The starting design is a 75-residue helical minibinder, modelled against an mRNA interferase. Every structure and outcome here comes from computation, and none has been measured at the bench.

Target sequence: MKRGDVYMVDLEPTHGREQRGHRPVVIVSPDAFNQATQLPVVAPITNGGDFARRIGFAVPLEGTSTSGVIRCDQPRVLDLKARNGRRIETLPPEIMDEVLARLATLFE

Starting binder sequence: MTLKEAKKLLEVMEKVLKSGKGDKIDRAIFKIVLIQLKEDAEDSDDDEDYKEYQKIAKRAQKLLKKAKKRKKKKK

The binder rests on its first two helices. From helix 1, L9 and V12 cover target F33 and T37, while E5 lies against target L39. From helix 2, I25 meets target L100, I29 sits on target V28, S29 and V41, and I32 reaches target V41, P75 and F107. Binder A28, K31 and I35 also gather around target F107, and binder Q36 hydrogen-bonds to the backbone of target V77. Each round alters the best design so far, the incumbent.

Round 1 tries K8→R/A28→R/I32→Q, and predicted affinity falls. Binder R8 gains a hydrogen bond to the backbone of target T37, but binder Q32 holds only target P75, giving up V41 and F107. Binder K31 and I35 also leave target F107. A polar amide may be a poor cover for this greasy patch, though the arginines could share the blame.

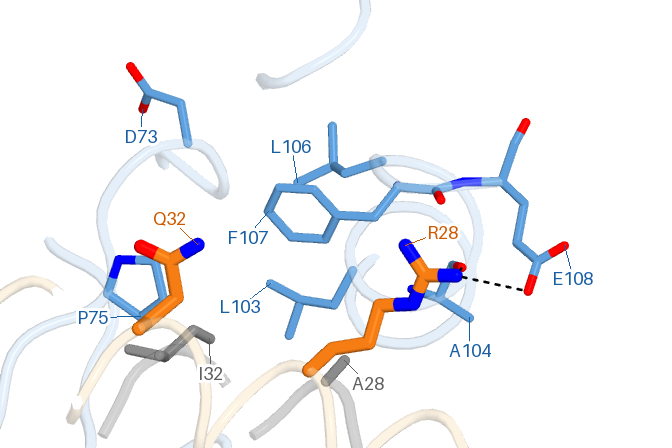
A28→R/I32→Q near target P75, L103 and F107, with old side chains in gray, new ones in orange and target residues in blue. Dashes in these pictures mark polar contacts in a single prediction; a bond that most other predictions lack is treated as absent in the text.

With A28→F/Q36→Y, round 2 is predicted to bind far more weakly. The variant has no reliable placement, so its contacts cannot be read. Aromatic rings might crowd the places where alanine met target F107 and glutamine bonded to target V77.

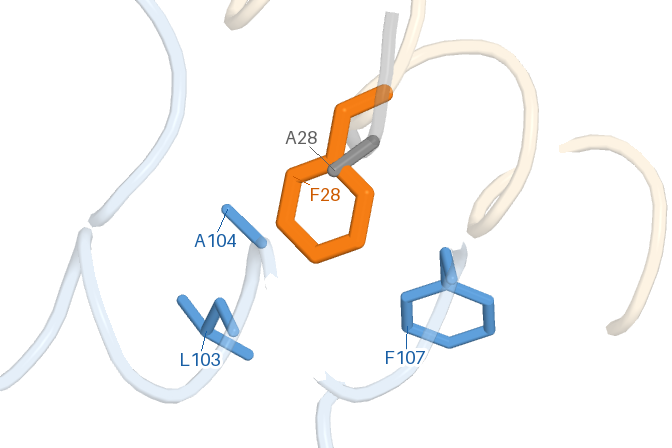
A28→F beside target L103, A104 and F107.

Round 3 brings V12→L/Q36→E, a predicted loss. Binder L12 keeps target F33 but trades T37 for A36. Binder E36 still touches target V77, without the backbone hydrogen bond. Glutamate has glutamine's shape but carries a charge and lacks its donor group, which may be why the bond goes.

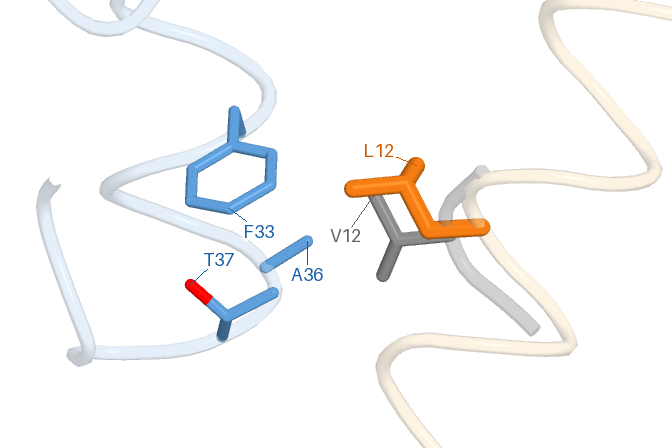
V12→L beside target F33, A36 and T37.

In round 4, I25→V/D26→R/A28→K, the modelled interface deteriorates. The original residues meet target L100 and F107 and graze R3, while the variant cannot be placed with confidence. Repulsion between the new positive charges and target R3 is one possible cause.

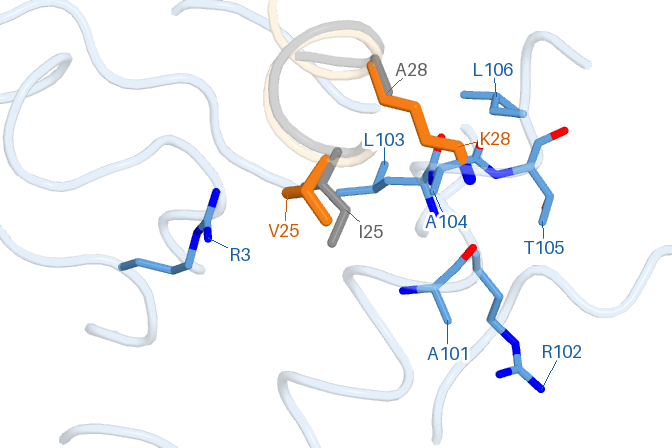
A28→K/I25→V laid onto the earlier design's pose, near target R3, L103 and A104.

Round 5, E5→D/I29→Q, is predicted to bind worse, and the starting design remains the incumbent. The pose is again uncertain. Binder I29 had been lying against target V28 and V41, where burying an amide would plausibly cost more than it returns.

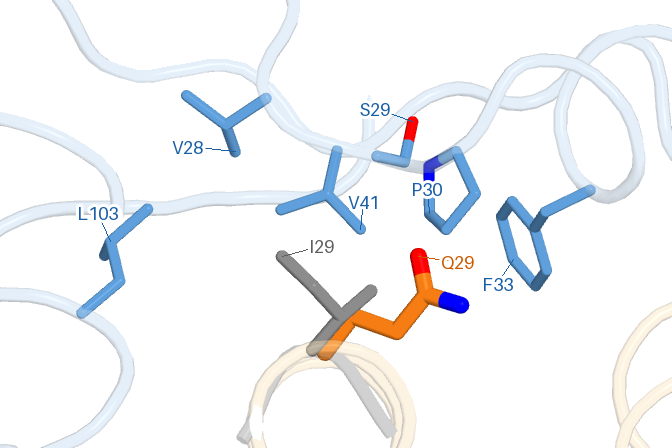
I29→Q among target V28, S29, P30 and V41.

G22→L/I25→V/I29→L leaves predicted affinity about level in round 6. Binder V25 keeps target L100 and adds A104, while binder L29 keeps target S29 and V41 and swaps V28 for P30. Binder position 22 makes no lasting contact. The hydrophobic exchanges seem tolerated, but the set is not kept.

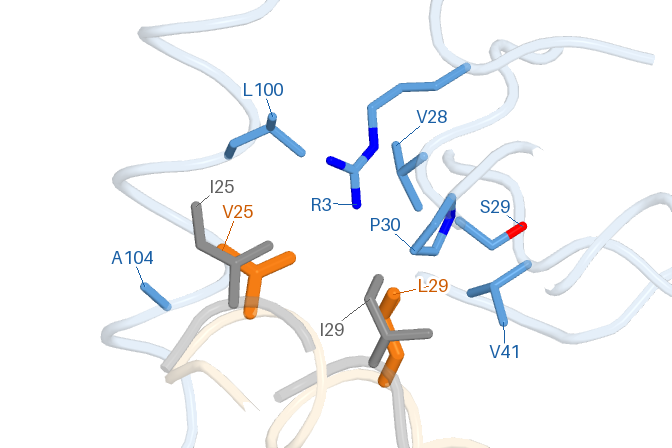
I29→L/I25→V with target S29, P30, V41, L100 and A104.

Round 7 tries L10→V/I32→A, and predicted affinity rises. Binder A32 releases target V41 but retains P75 and F107, and binder position 10 stays off the target. Elsewhere, binder L9 reaches target V77, and binder D26 forms a salt bridge with target R3. The smaller side chain at 32 may let the helices settle closer, although its effect is not isolated. Both changes carry forward.

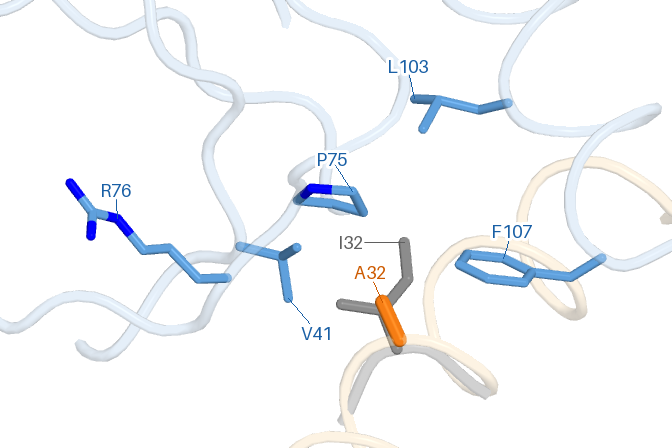
I32→A facing target V41, P75 and F107.

The modelled interface improves with round 8, T2→P/G22→A/A28→S/I29→L. Binder S28 stays against target F107 and hydrogen-bonds to the backbone of target L103, which alanine's side chain cannot do. Backbone carbonyls near the end of a helix often lack partners, so a hydroxyl may suit this spot. Binder L29 keeps the isoleucine's neighbours, and neither loop change engages the target directly, though binder M1 now touches target V77. This variant becomes the incumbent.

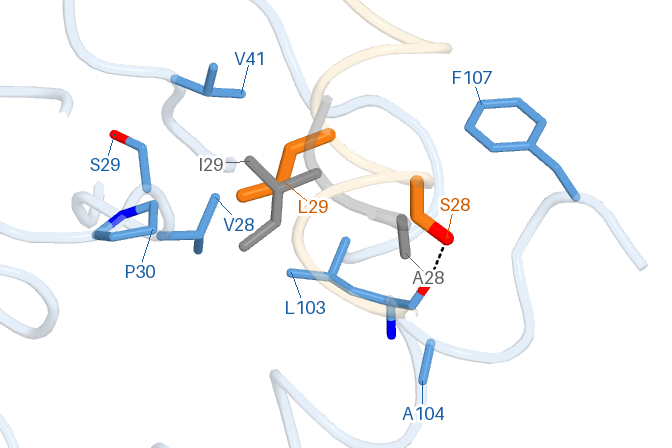
I29→L/A28→S with target V28, S29, V41, L103 and F107.

Round 9 pairs E5→D/I25→V for a predicted gain, and both are kept. Binder V25 touches target L100 and A104 just as isoleucine did. Binder D5 stays on target L39 and even sits near the like charge of target D79. The contacts do not explain this result.

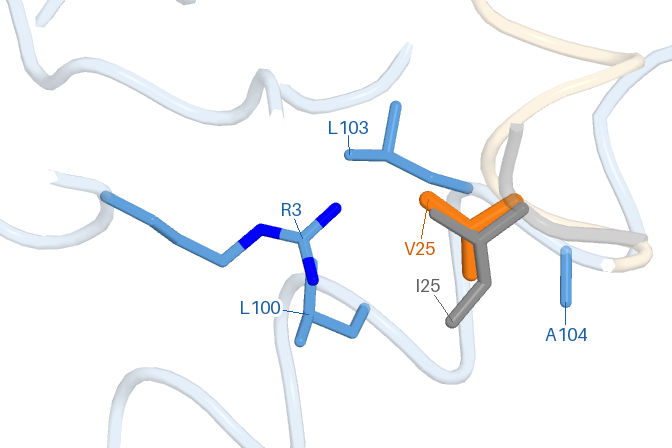
I25→V beside target L100, L103 and A104.

After V16→E/D43→M/K75→S in round 10, predicted affinity falls. Binder M43 leans on target H15 where aspartate had made a hydrogen bond. Binder E16 only brushes target A32, and binder S75 stays clear. The lost bond may matter, as may the separation of binder L29 from target V41.

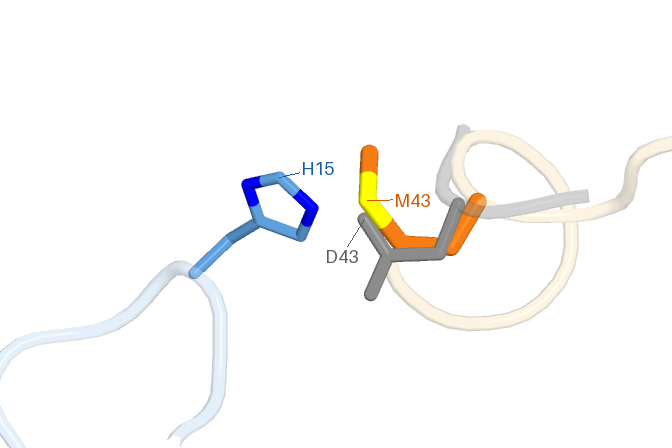
D43→M next to target H15.

Round 11 makes K31→E/A32→W/I35→L/E39→A, and the modelled interface deteriorates sharply. Binder W32 adds target D73 and L106 to the alanine's contacts, yet binder L35 now scarcely reaches target F107 and binder S28 loses it. Binder A39 also gives up the glutamate's contact with target H15. The bulky ring may win its own contacts by propping its neighbours away.

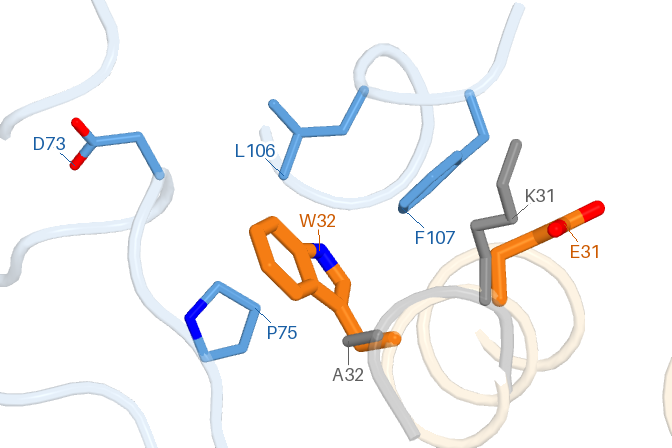
A32→W/K31→E with target D73, P75, L106 and F107.

Round 12, S19→T/S28→N/V33→I/D43→M, is predicted to bind about as well as the incumbent, which stays. Binder N28 extends the serine's backbone bonding from target L103 to A104 and L106. Binder I33 rests on target F33, V41 and V77, where valine made only glancing contact. Against that, binder M43 leaves target H15, binder L29 leaves target V41, and binder A32 leaves target F107, so gains and losses may cancel.

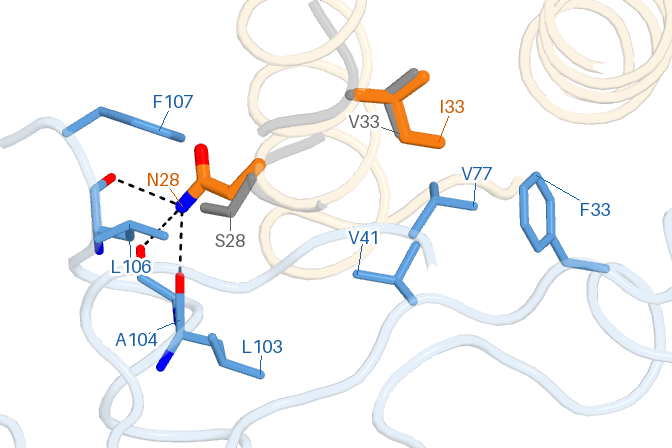
S28→N/V33→I with target F33, V41, V77, L103, A104 and L106.

V25→A/L29→P/A32→N gives a large predicted loss in round 13. Binder A25 drops target A104, binder P29 keeps the leucine's partners, and binder N32 bonds to the backbone of target P75 but loses F107. These shifts look modest for such a fall. Proline lacks the backbone NH that a helix uses, so strain in helix 2 is a reasonable suspect.

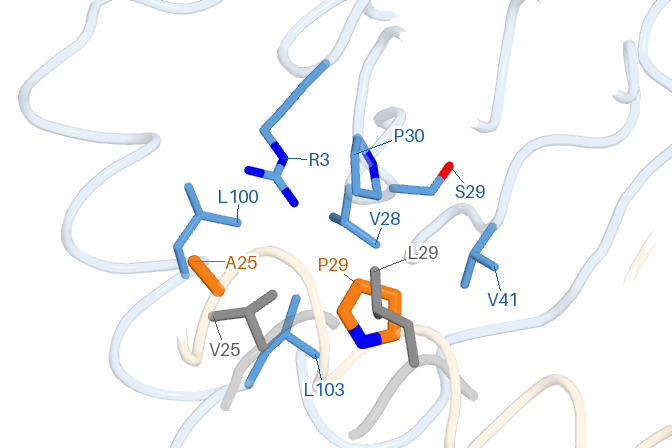
L29→P/V25→A near target R3, V28, S29, V41 and L100.

Round 14 tests V16→E/L37→I, with essentially no change in predicted affinity, and neither is kept. Binder E16 skims target A32, which valine did not reach, and binder position 37 stays out of the interface. This hints that V16→E was not the main problem in round 10.

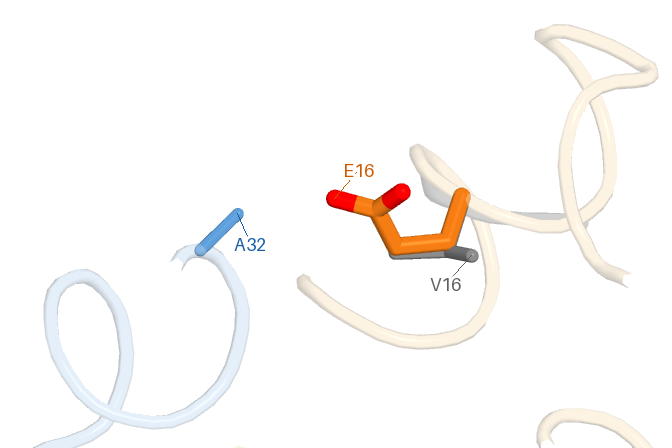
V16→E next to target A32.

With R27→L/D43→M, round 15 is predicted to bind more weakly. Binder L27 makes a new contact with target F107, while binder S28 and A32 stop packing against that residue, although the serine now bonds to its backbone. The hydrogen bond to target H15 disappears again. Either the rearrangement or the missing bond could be responsible.

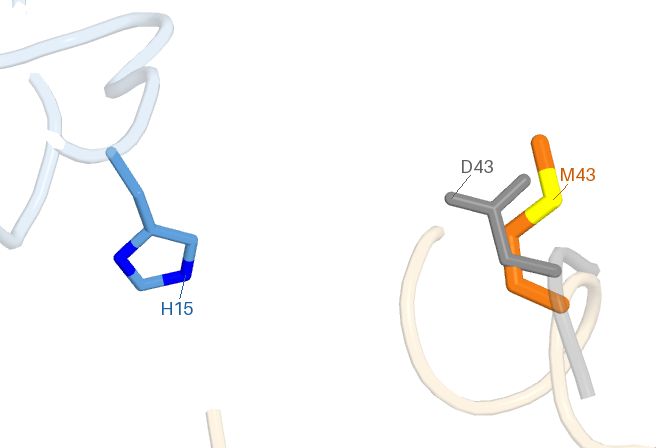
D43→M with target H15.

In round 16, V12→T/Q36→I, predicted affinity falls steeply. Binder T12 keeps target F33 and T37 but loses A36. Binder I36 lies against target R76 and V77, with no side-chain group able to bond to the backbone. Together with rounds 2 and 3, this suggests that the glutamine's hydrogen bond is worth more than extra hydrophobic contact.

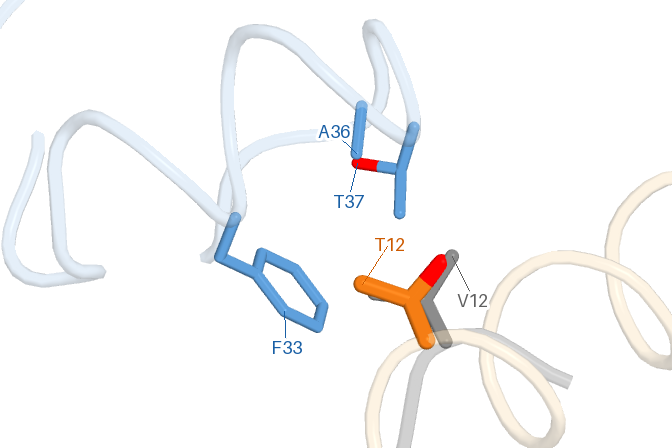
V12→T beside target F33, A36 and T37.

Round 17, S28→D/V33→I/A60→L, is predicted to bind more tightly and becomes the incumbent. Binder D28 nestles against target L103, L106 and F107, with its backbone partner now L106 in place of L103. Binder I33 firms up contact with target V41 and V77, and binder L60 stays off the target. Binder K24 gains hydrogen bonds to the backbone of target A104 and F107, perhaps because the aspartate one turn away steadies it.

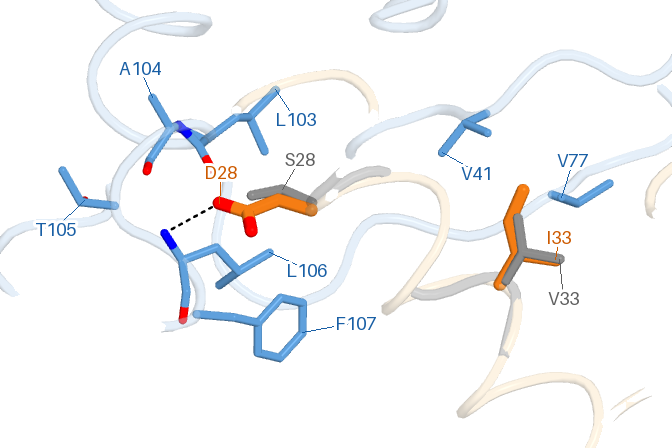
S28→D/V33→I with target V41, V77, L103, L106 and F107.

Round 18 introduces K8→Y/L9→F/L29→E, and the predicted loss is large. No dependable pose emerges. In the incumbent, binder K8 bonds to the backbone of target T37, binder L9 fits among target F33, T37, L39 and V77, and binder L29 lies on target V28, S29, P75 and L103. Burying a charge at 29 is probably costly, and the new rings may also fit badly.

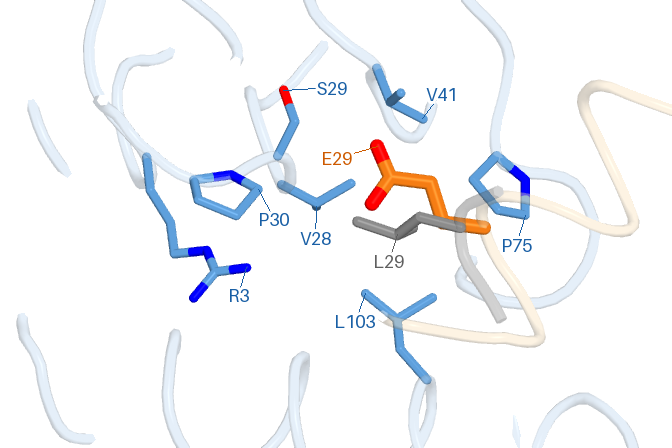
L29→E laid onto the earlier design's pose, among target V28, S29, P75 and L103.

The best design overall is the one from round 17, which is predicted to bind far better than the start. It carries T2→P/E5→D/L10→V/G22→A/I25→V/A28→D/I29→L/I32→A/V33→I/A60→L.

Final binder sequence: MPLKDAKKLVEVMEKVLKSGKADKVDRDLFKAILIQLKEDAEDSDDDEDYKEYQKIAKRLQKLLKKAKKRKKKKK

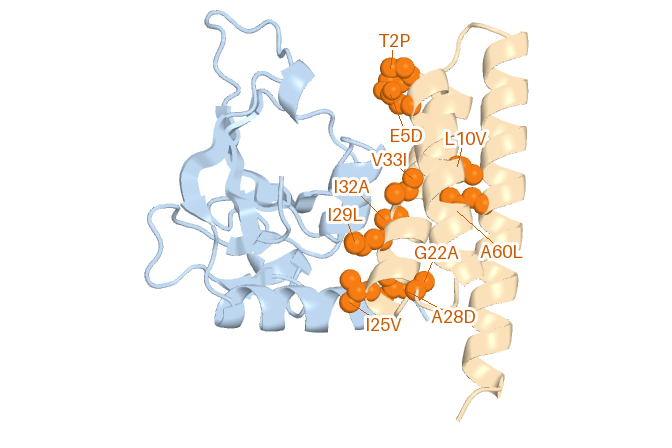
The whole final complex, with the target in pale blue, the binder in pale orange and side chains that differ from the start as orange spheres.

Since changes always come in groups, the preferences of single positions are inferences. The predictions favor a binder whose helix 2 lays modest aliphatic side chains across the target's hydrophobic surface: valine at 25 against target L100, L103 and A104, leucine or isoleucine at 29 against target V28 and S29, alanine at 32 over target P75, and isoleucine at 33 against target V41 and V77. Binder K31 and I35 flank target F107, while binder L9 and V12 cover target F33 and T37 from helix 1.

They also favor polar side chains that reach the target's backbone. These include glutamine at binder 36 for target V77, and a short polar residue at binder 28 (serine, aspartate or perhaps asparagine) for the stretch from target L103 to L106. Keeping binder D43 looks prudent, as no variant with methionine there brings a predicted gain.

On the binder, the predictions disfavor long cationic or aromatic residues at 28, polar residues or proline at 29, amides or a large ring at 32, and each tested replacement of V12 or Q36. What fares best in these models is a compact hydrophobic face edged by hydrogen bonds to the target's backbone.